Tuning a minibinder against a DUF6566 protein

The target is a DUF6566 domain-containing protein from Oxalobacteraceae: MSHTDLEQHHGYSVHGTGEKHDTGKWGGSFHIAQHGKPTISVSVVGTEFDSAEAAASHALQQGKRYIDHELAEARR

The starting binder has 70 residues: SPESITFTVDLEALPGDRVRIRAVESDKETGLYVEVSMIVPRGLSPEEVAEKTEEVIRTFTYFLKRIRAQ

Modelled complex:
Amino acid sequence: MSHTDLEQHHGYSVHGTGEKHDTGKWGGSFHIAQHGKPTISVSVVGTEFDSAEAAASHALQQGKRYIDHELAEARR
Amino acid sequence: SPESITFTVDLEALPGDRVRIRAVESDKETGLYVEVSMIVPRGLSPEEVAEKTEEVIRTFTYFLKRIRAQ
Repeated sequence: MSHTDLEQHHGYSVHGTGEKHDTGKWGGSFHIAQHGKPTISVSVVGTEFDSAEAAASHALQQGKRYIDHELAEARR
Repeated sequence: SPESITFTVDLEALPGDRVRIRAVESDKETGLYVEVSMIVPRGLSPEEVAEKTEEVIRTFTYFLKRIRAQ
């Protein structure tokens, strides 16, 4: 399985996925969702890992970081 | 209009009479591939589809601007 578990983070549902690249290594994507609103998915070009699990876990942490930064800016 | 924001929009049929409305771009400024999408029932009117598509585009543009600023 190339997914993290779904986590709730500041009212958003967040998870990571791992995708295999042409190089044979893995890249990660994070996915941010709210009920009734569009889902945002982001992958970093050029980021590579030796396993899908590592890629997905790293991406999940990146998704949480982007939520933290975006929410802090929006509340100002 | 947005500064140097480009993207493509498409609709993809999904199982269960659903459609994904999707805006995507591989953003060279951040090195990120960004997708914003929404799943809607296939039976929406053209006006409803346009409204949902506009929401997807607004979300994409806003989010990309915010990521670029980080």

The site combines a target strand, T39 to S43, with the preceding K37 and P38 and a helix bearing Y66, H69 and E70. The binder's third strand pairs with the target strand, while its helix reaches from target P38 to the target helix. Every structure and outcome here is a prediction, and none rests on a binding measurement.

Each step makes swaps in the template, the best design so far, which changes only when a step improves on it.

Q: What do Y to V at position 33 and R to E at position 66 do?

A: They are predicted to weaken binding. The binder docks differently, with strand residue 33 pairing with target V45 instead of S43. Helix residue 66 loses its salt bridges to target E70 and E73, which plausibly repel glutamate.

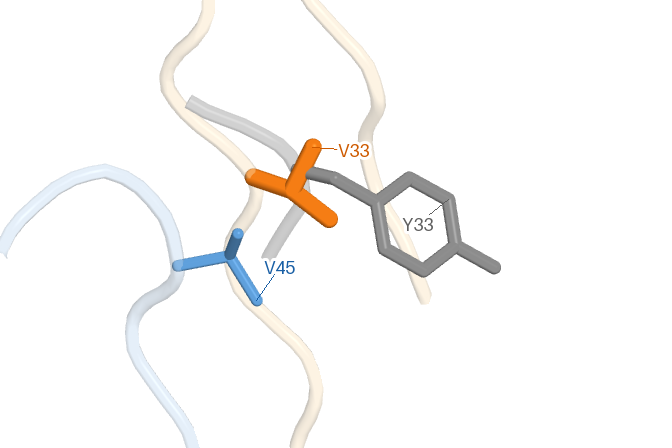
Y to V at position 33 by target V45, old binder overlaid on the new pose, with the old side chain gray, the new orange and the target blue. The close-ups each come from a single predicted structure, whose polar contacts are dashed; a bond that most other predictions lack is treated as absent in the text.

Q: How about E to R at position 35 and V to F at position 36, both on the strand?

A: Predicted binding weakens sharply. In the template, residue 35 pairs with target S41, and residue 36 rests against P38 and I40. The variant cannot be placed reliably, so crowding by phenylalanine is only a guess.

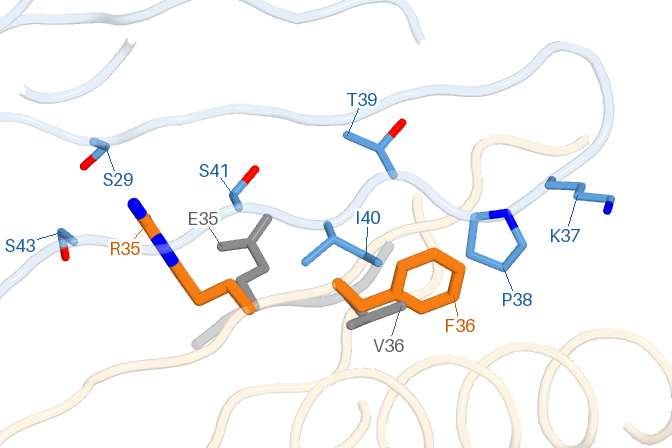
The swaps to R35 and F36, overlaid on the earlier pose near target P38, I40 and S41.

Q: What follows from Y to I at position 33 and M to A at position 38?

A: Predicted binding hardly changes. Isoleucine keeps the backbone hydrogen bond to target S43, and alanine still touches P38, though not K37. Neither large side chain seems essential.

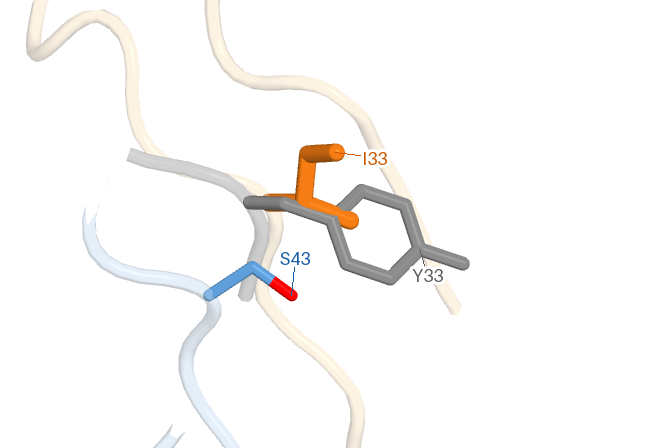
Y to I at position 33, beside target S43.

Q: And E to D at position 35 with V to S at position 36?

A: This pair is predicted to weaken binding greatly. Aspartate preserves the backbone bond to target S41, but serine only grazes P38 and I40. A small polar group probably covers that greasy patch poorly.

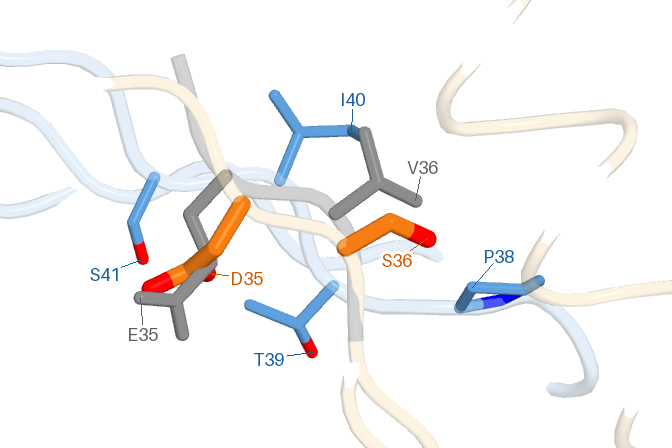
The swaps to D35 and S36, along target P38 to S41.

Q: On the helix, what about Y to W at position 62 and F to L at position 63?

A: Binding is expected to weaken. Tryptophan lacks tyrosine's hydroxyl and loses the hydrogen bond to target E70, while leucine leaves target I40 and V42 for Y66. Either loss could matter.

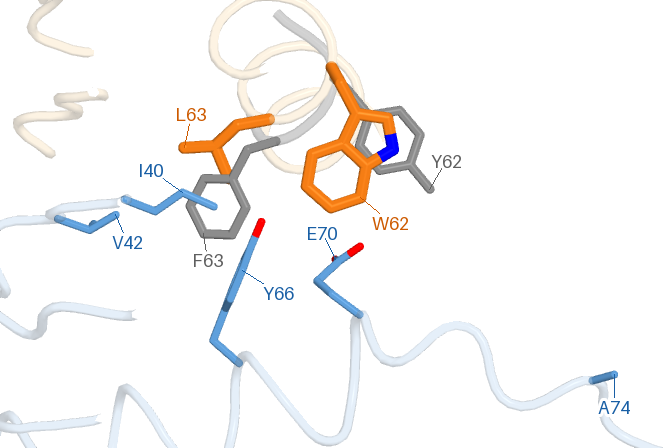
The swaps to W62 and L63, with target I40, V42, Y66 and E70.

Q: How do E to M at position 55 and R to E at position 66 fare?

A: They are predicted to weaken binding. In a different pose, helix residue 55 leaves target P38 and merely brushes I40, and binder E66 finds no lasting partner. Charge repulsion is again a suspect.

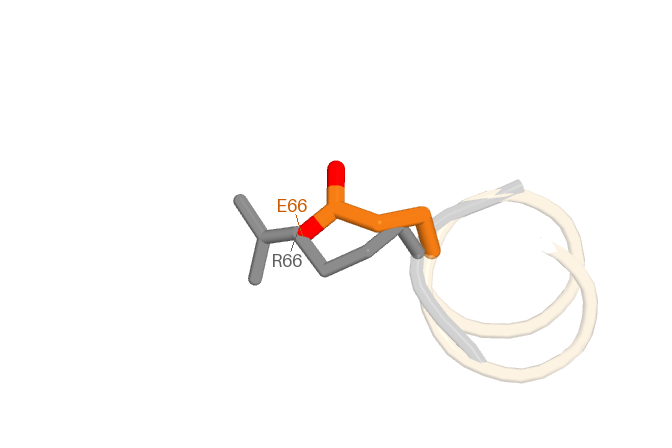
R to E at position 66, with the old binder overlaid on the new pose.

Q: What happens with F to I at position 63 and R to H at position 66?

A: Modelled binding stays about level. Isoleucine keeps target I40 and V42 covered and adds Y66. Histidine trades the salt bridges for contact with target Y66 and H69, so packing may compensate for charge pairing.

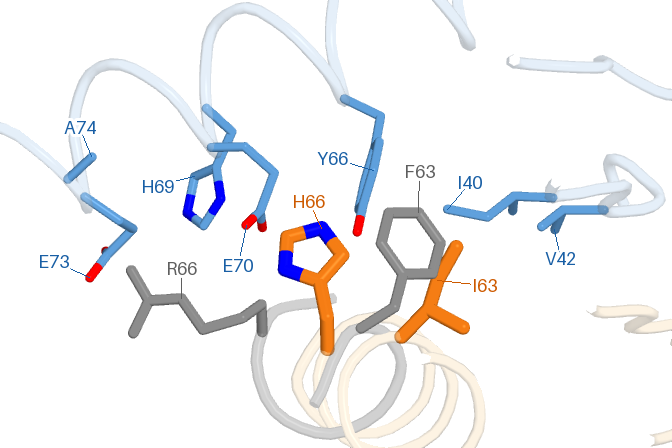
The swaps to I63 and H66, with target I40, V42, Y66 and H69.

Q: What about S to Y at position 37 and F to K at position 63?

A: Predicted binding is much weaker. The binder shifts, residue 37 loses its backbone pairing with target T39, and residue 63 leaves I40 and V42. Those hydrophobic residues are probably poor company for a charged lysine.

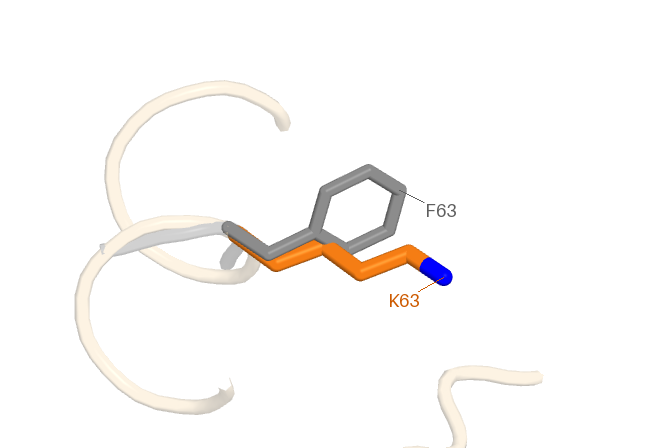
F to K at position 63, with the old binder overlaid on the new pose.

Q: Where do Y to W at position 33 and E to D at position 35 lead?

A: To weaker predicted binding. Both keep their backbone bonds, and tryptophan spreads over target S29, H31, S41 and S43. Binder V56 and Q70 lose touch with target P38 and Y66, respectively, but the contacts give no clear explanation.

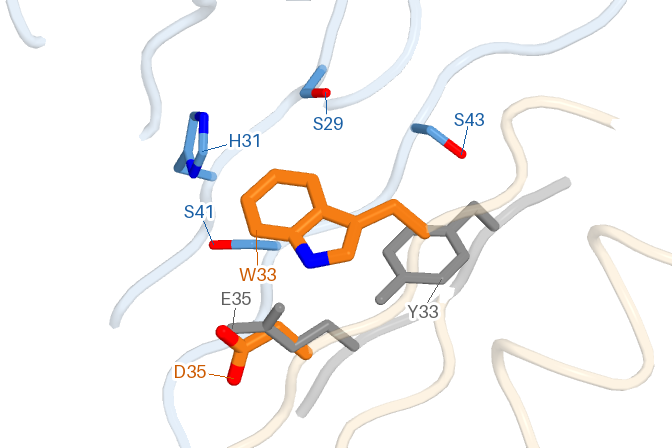
The swaps to W33 and D35, with target S29, H31, S41 and S43.

Q: What do V to W at position 56 and Y to R at position 62 bring?

A: They are predicted to weaken binding severely. The template's valine sits against target P38 and its tyrosine bonds to E70. Tryptophan may be too bulky, but there is no dependable pose to check.

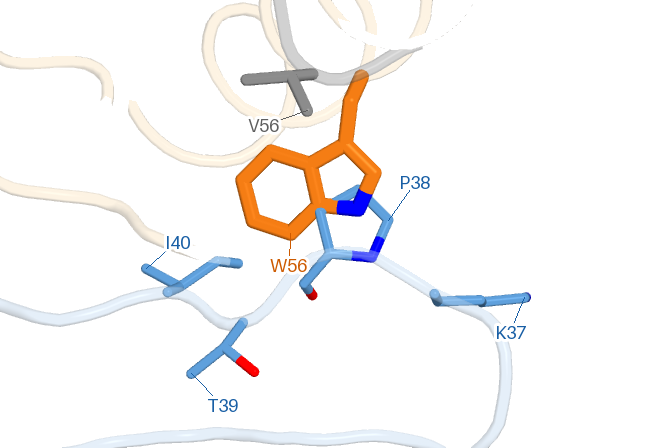
V to W at position 56, overlaid on the earlier pose by target K37 to I40.

Q: How does L to M at position 32 work with E to D at position 35?

A: Computed binding weakens. Strand residue 32 keeps target V42 but loses V44, and binder R66 loses its salt bridge to E70. Aspartate still pairs with target S41, though its recurrence in weaker predictions makes it suspect.

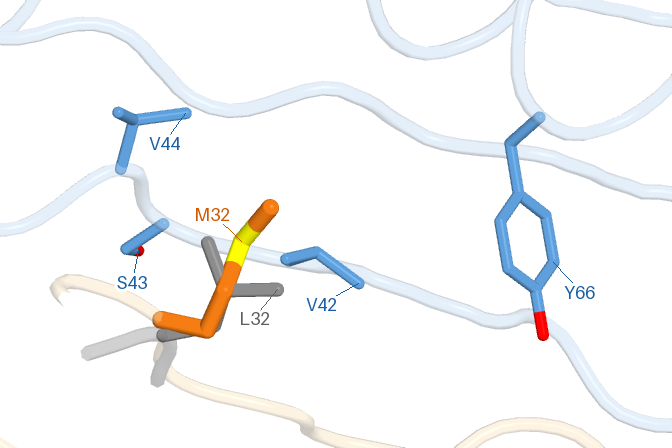
L to M at position 32, with target V42, S43, V44 and Y66.

Q: What about Y to V at position 33 and L to D at position 44?

A: Predicted binding is essentially unchanged. Valine keeps the backbone bond to target S43, and loop residue 44 has no lasting target contact either way. This suggests that glutamate 66 is the trouble in the first step.

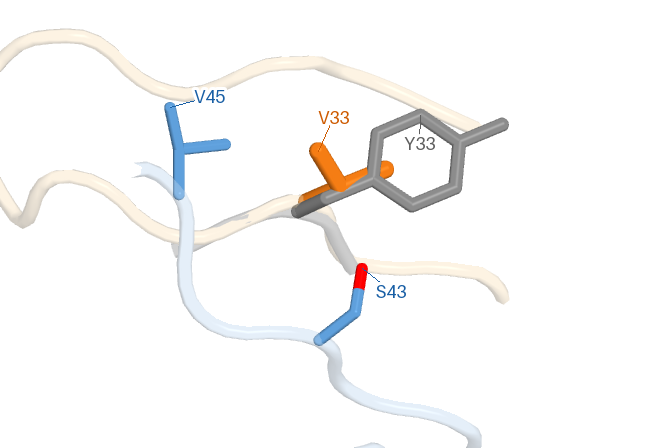
Y to V at position 33, near target S43 and V45.

Q: And Y to R at position 33 with F to V at position 63?

A: This pair is predicted to strengthen binding, and it enters the template. Arginine keeps the pairing with target S43 and adds further hydrogen bonding there. Valine holds target I40 while binder I67 takes up V42, perhaps using room the ring leaves. Neither swap can be credited alone.

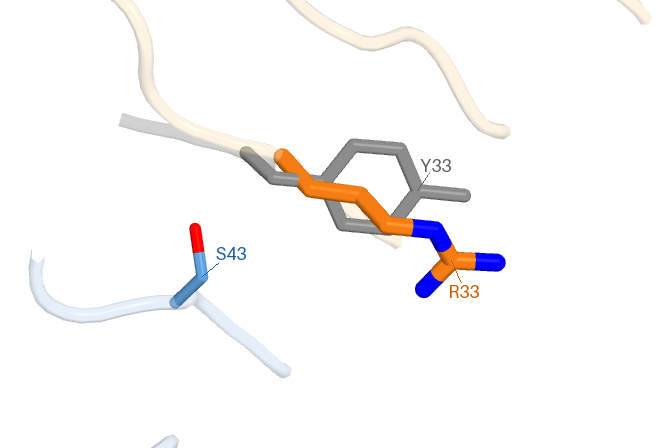
Y to R at position 33, beside target S43.

Q: What comes of E to Y at position 55 and V to F at position 56?

A: A large drop in predicted binding. Tyrosine extends residue 55's reach from target P38 to K37 and I40, but phenylalanine loses valine's light touch on P38. The binder shifts and its Y62 loses the hydrogen bond to target E70, possibly because of bulk at 56.

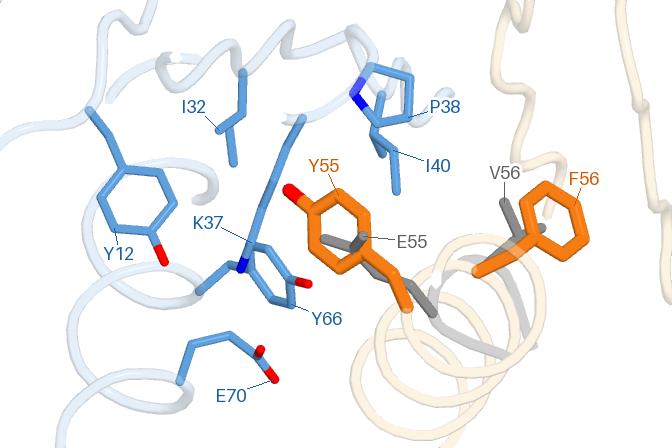
The swaps to Y55 and F56 near target K37, P38 and I40, old binder overlaid on the new pose.

Q: How about R to L at position 33 and R to F at position 66?

A: Binding is expected to stay much the same. Leucine retains the hydrogen bonding to target S43. Phenylalanine leaves target E70 and E73 to lie against R65, Y66 and H69, which may offset the lost salt bridge.

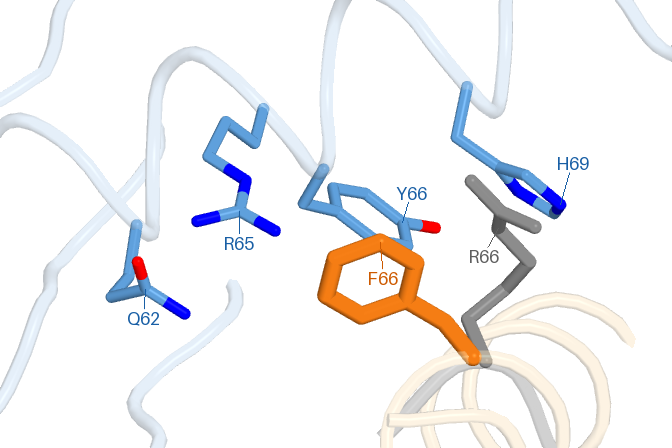
R to F at position 66 near target R65, Y66 and H69, old binder overlaid on the new pose.

Q: What do R to E at position 33 and V to F at position 63 do?

A: They are predicted to weaken binding markedly. Yet glutamate still pairs with target S43, losing only the extra hydrogen bonding, and phenylalanine touches target V42 and Y66 as well as I40. The contacts do not explain so large a fall.

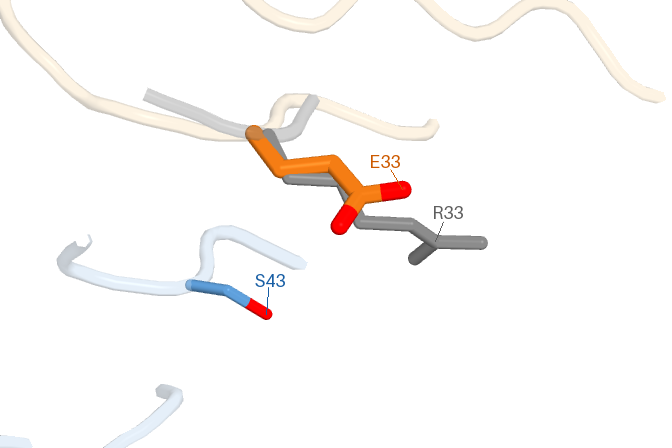
R to E at position 33, beside target S43.

Q: What about M to R at position 38 and R to E at position 66?

A: Modelled binding weakens greatly. The binder sits differently, with residue 38 moving from target K37 and P38 to I40, and residue 66 bridging to target R65 instead of E70. Both swaps plausibly bring like charges together in the old pose.

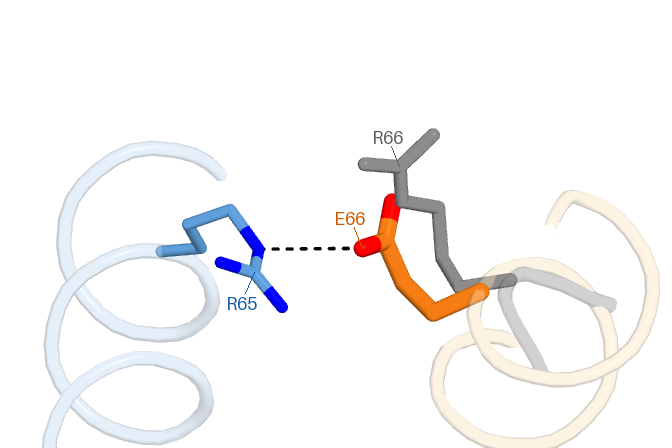
R to E at position 66 near target R65, old binder overlaid on the new pose.

Q: How do E to Y at position 55 and I to M at position 67 fare?

A: They are predicted to strengthen binding, and both join the template. Tyrosine adds target K37 to its P38 contact, and methionine adds target Y66 to V42. Binder R66 also settles against target Y66 and H69. Broader packing along the helix may outweigh binder L32's loss of target V42 and V44.

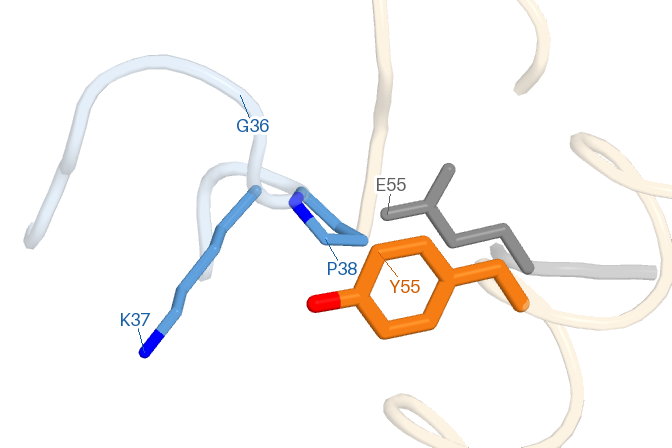
E to Y at position 55, with target G36, K37 and P38.

Q: What follows from A to R at position 50 and M to I at position 67?

A: Predicted binding weakens. Helix residue 50 has no lasting target contact before or after, and isoleucine still meets target V42 and Y66. Binder R66 exchanges target Y66 packing and an H69 hydrogen bond for an E73 salt bridge, so the effect may be indirect.

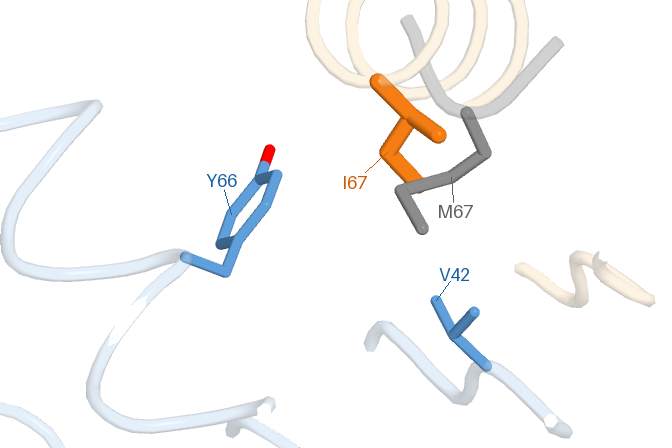
M to I at position 67, with target V42 and Y66.

The best design carries R33, Y55, V63 and M67, and is predicted to bind far more strongly than the start: SPESITFTVDLEALPGDRVRIRAVESDKETGLRVEVSMIVPRGLSPEEVAEKTEYVIRTFTYVLKRMRAQ

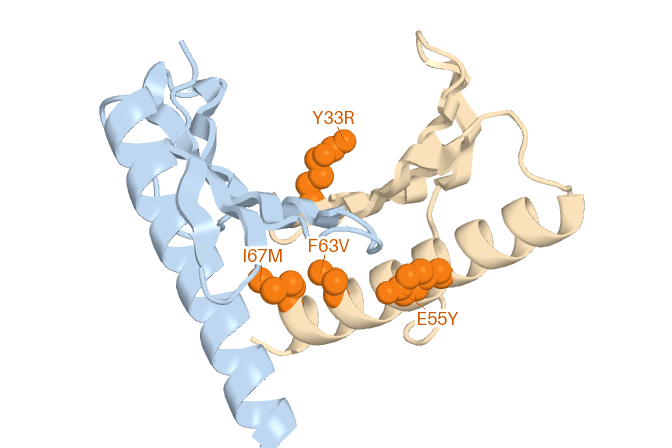
The final complex, with the target pale blue, the binder pale orange and side chains that differ from the start as orange spheres.

The predictions favor a binder strand whose positions 33, 35 and 37 pair through the backbone with target S43, S41 and T39. Position 33 accepts arginine or an aliphatic residue, and 35 does best as glutamate. Over the target's K37, P38, I40 and V42, they favor compact valines at binder positions 36, 56 and 63, flanked by tyrosine at 55 and methionine at 67. Facing the target helix, they favor tyrosine at 62 to bond with E70, and arginine at 66, where histidine or phenylalanine also seems acceptable.

Because the swaps come in pairs, individual blame is an inference. Still, the predictions argue against glutamate at binder positions 33 and 66, aspartate at 35, serine at 36, lysine at 63, and large rings at 36 or 56.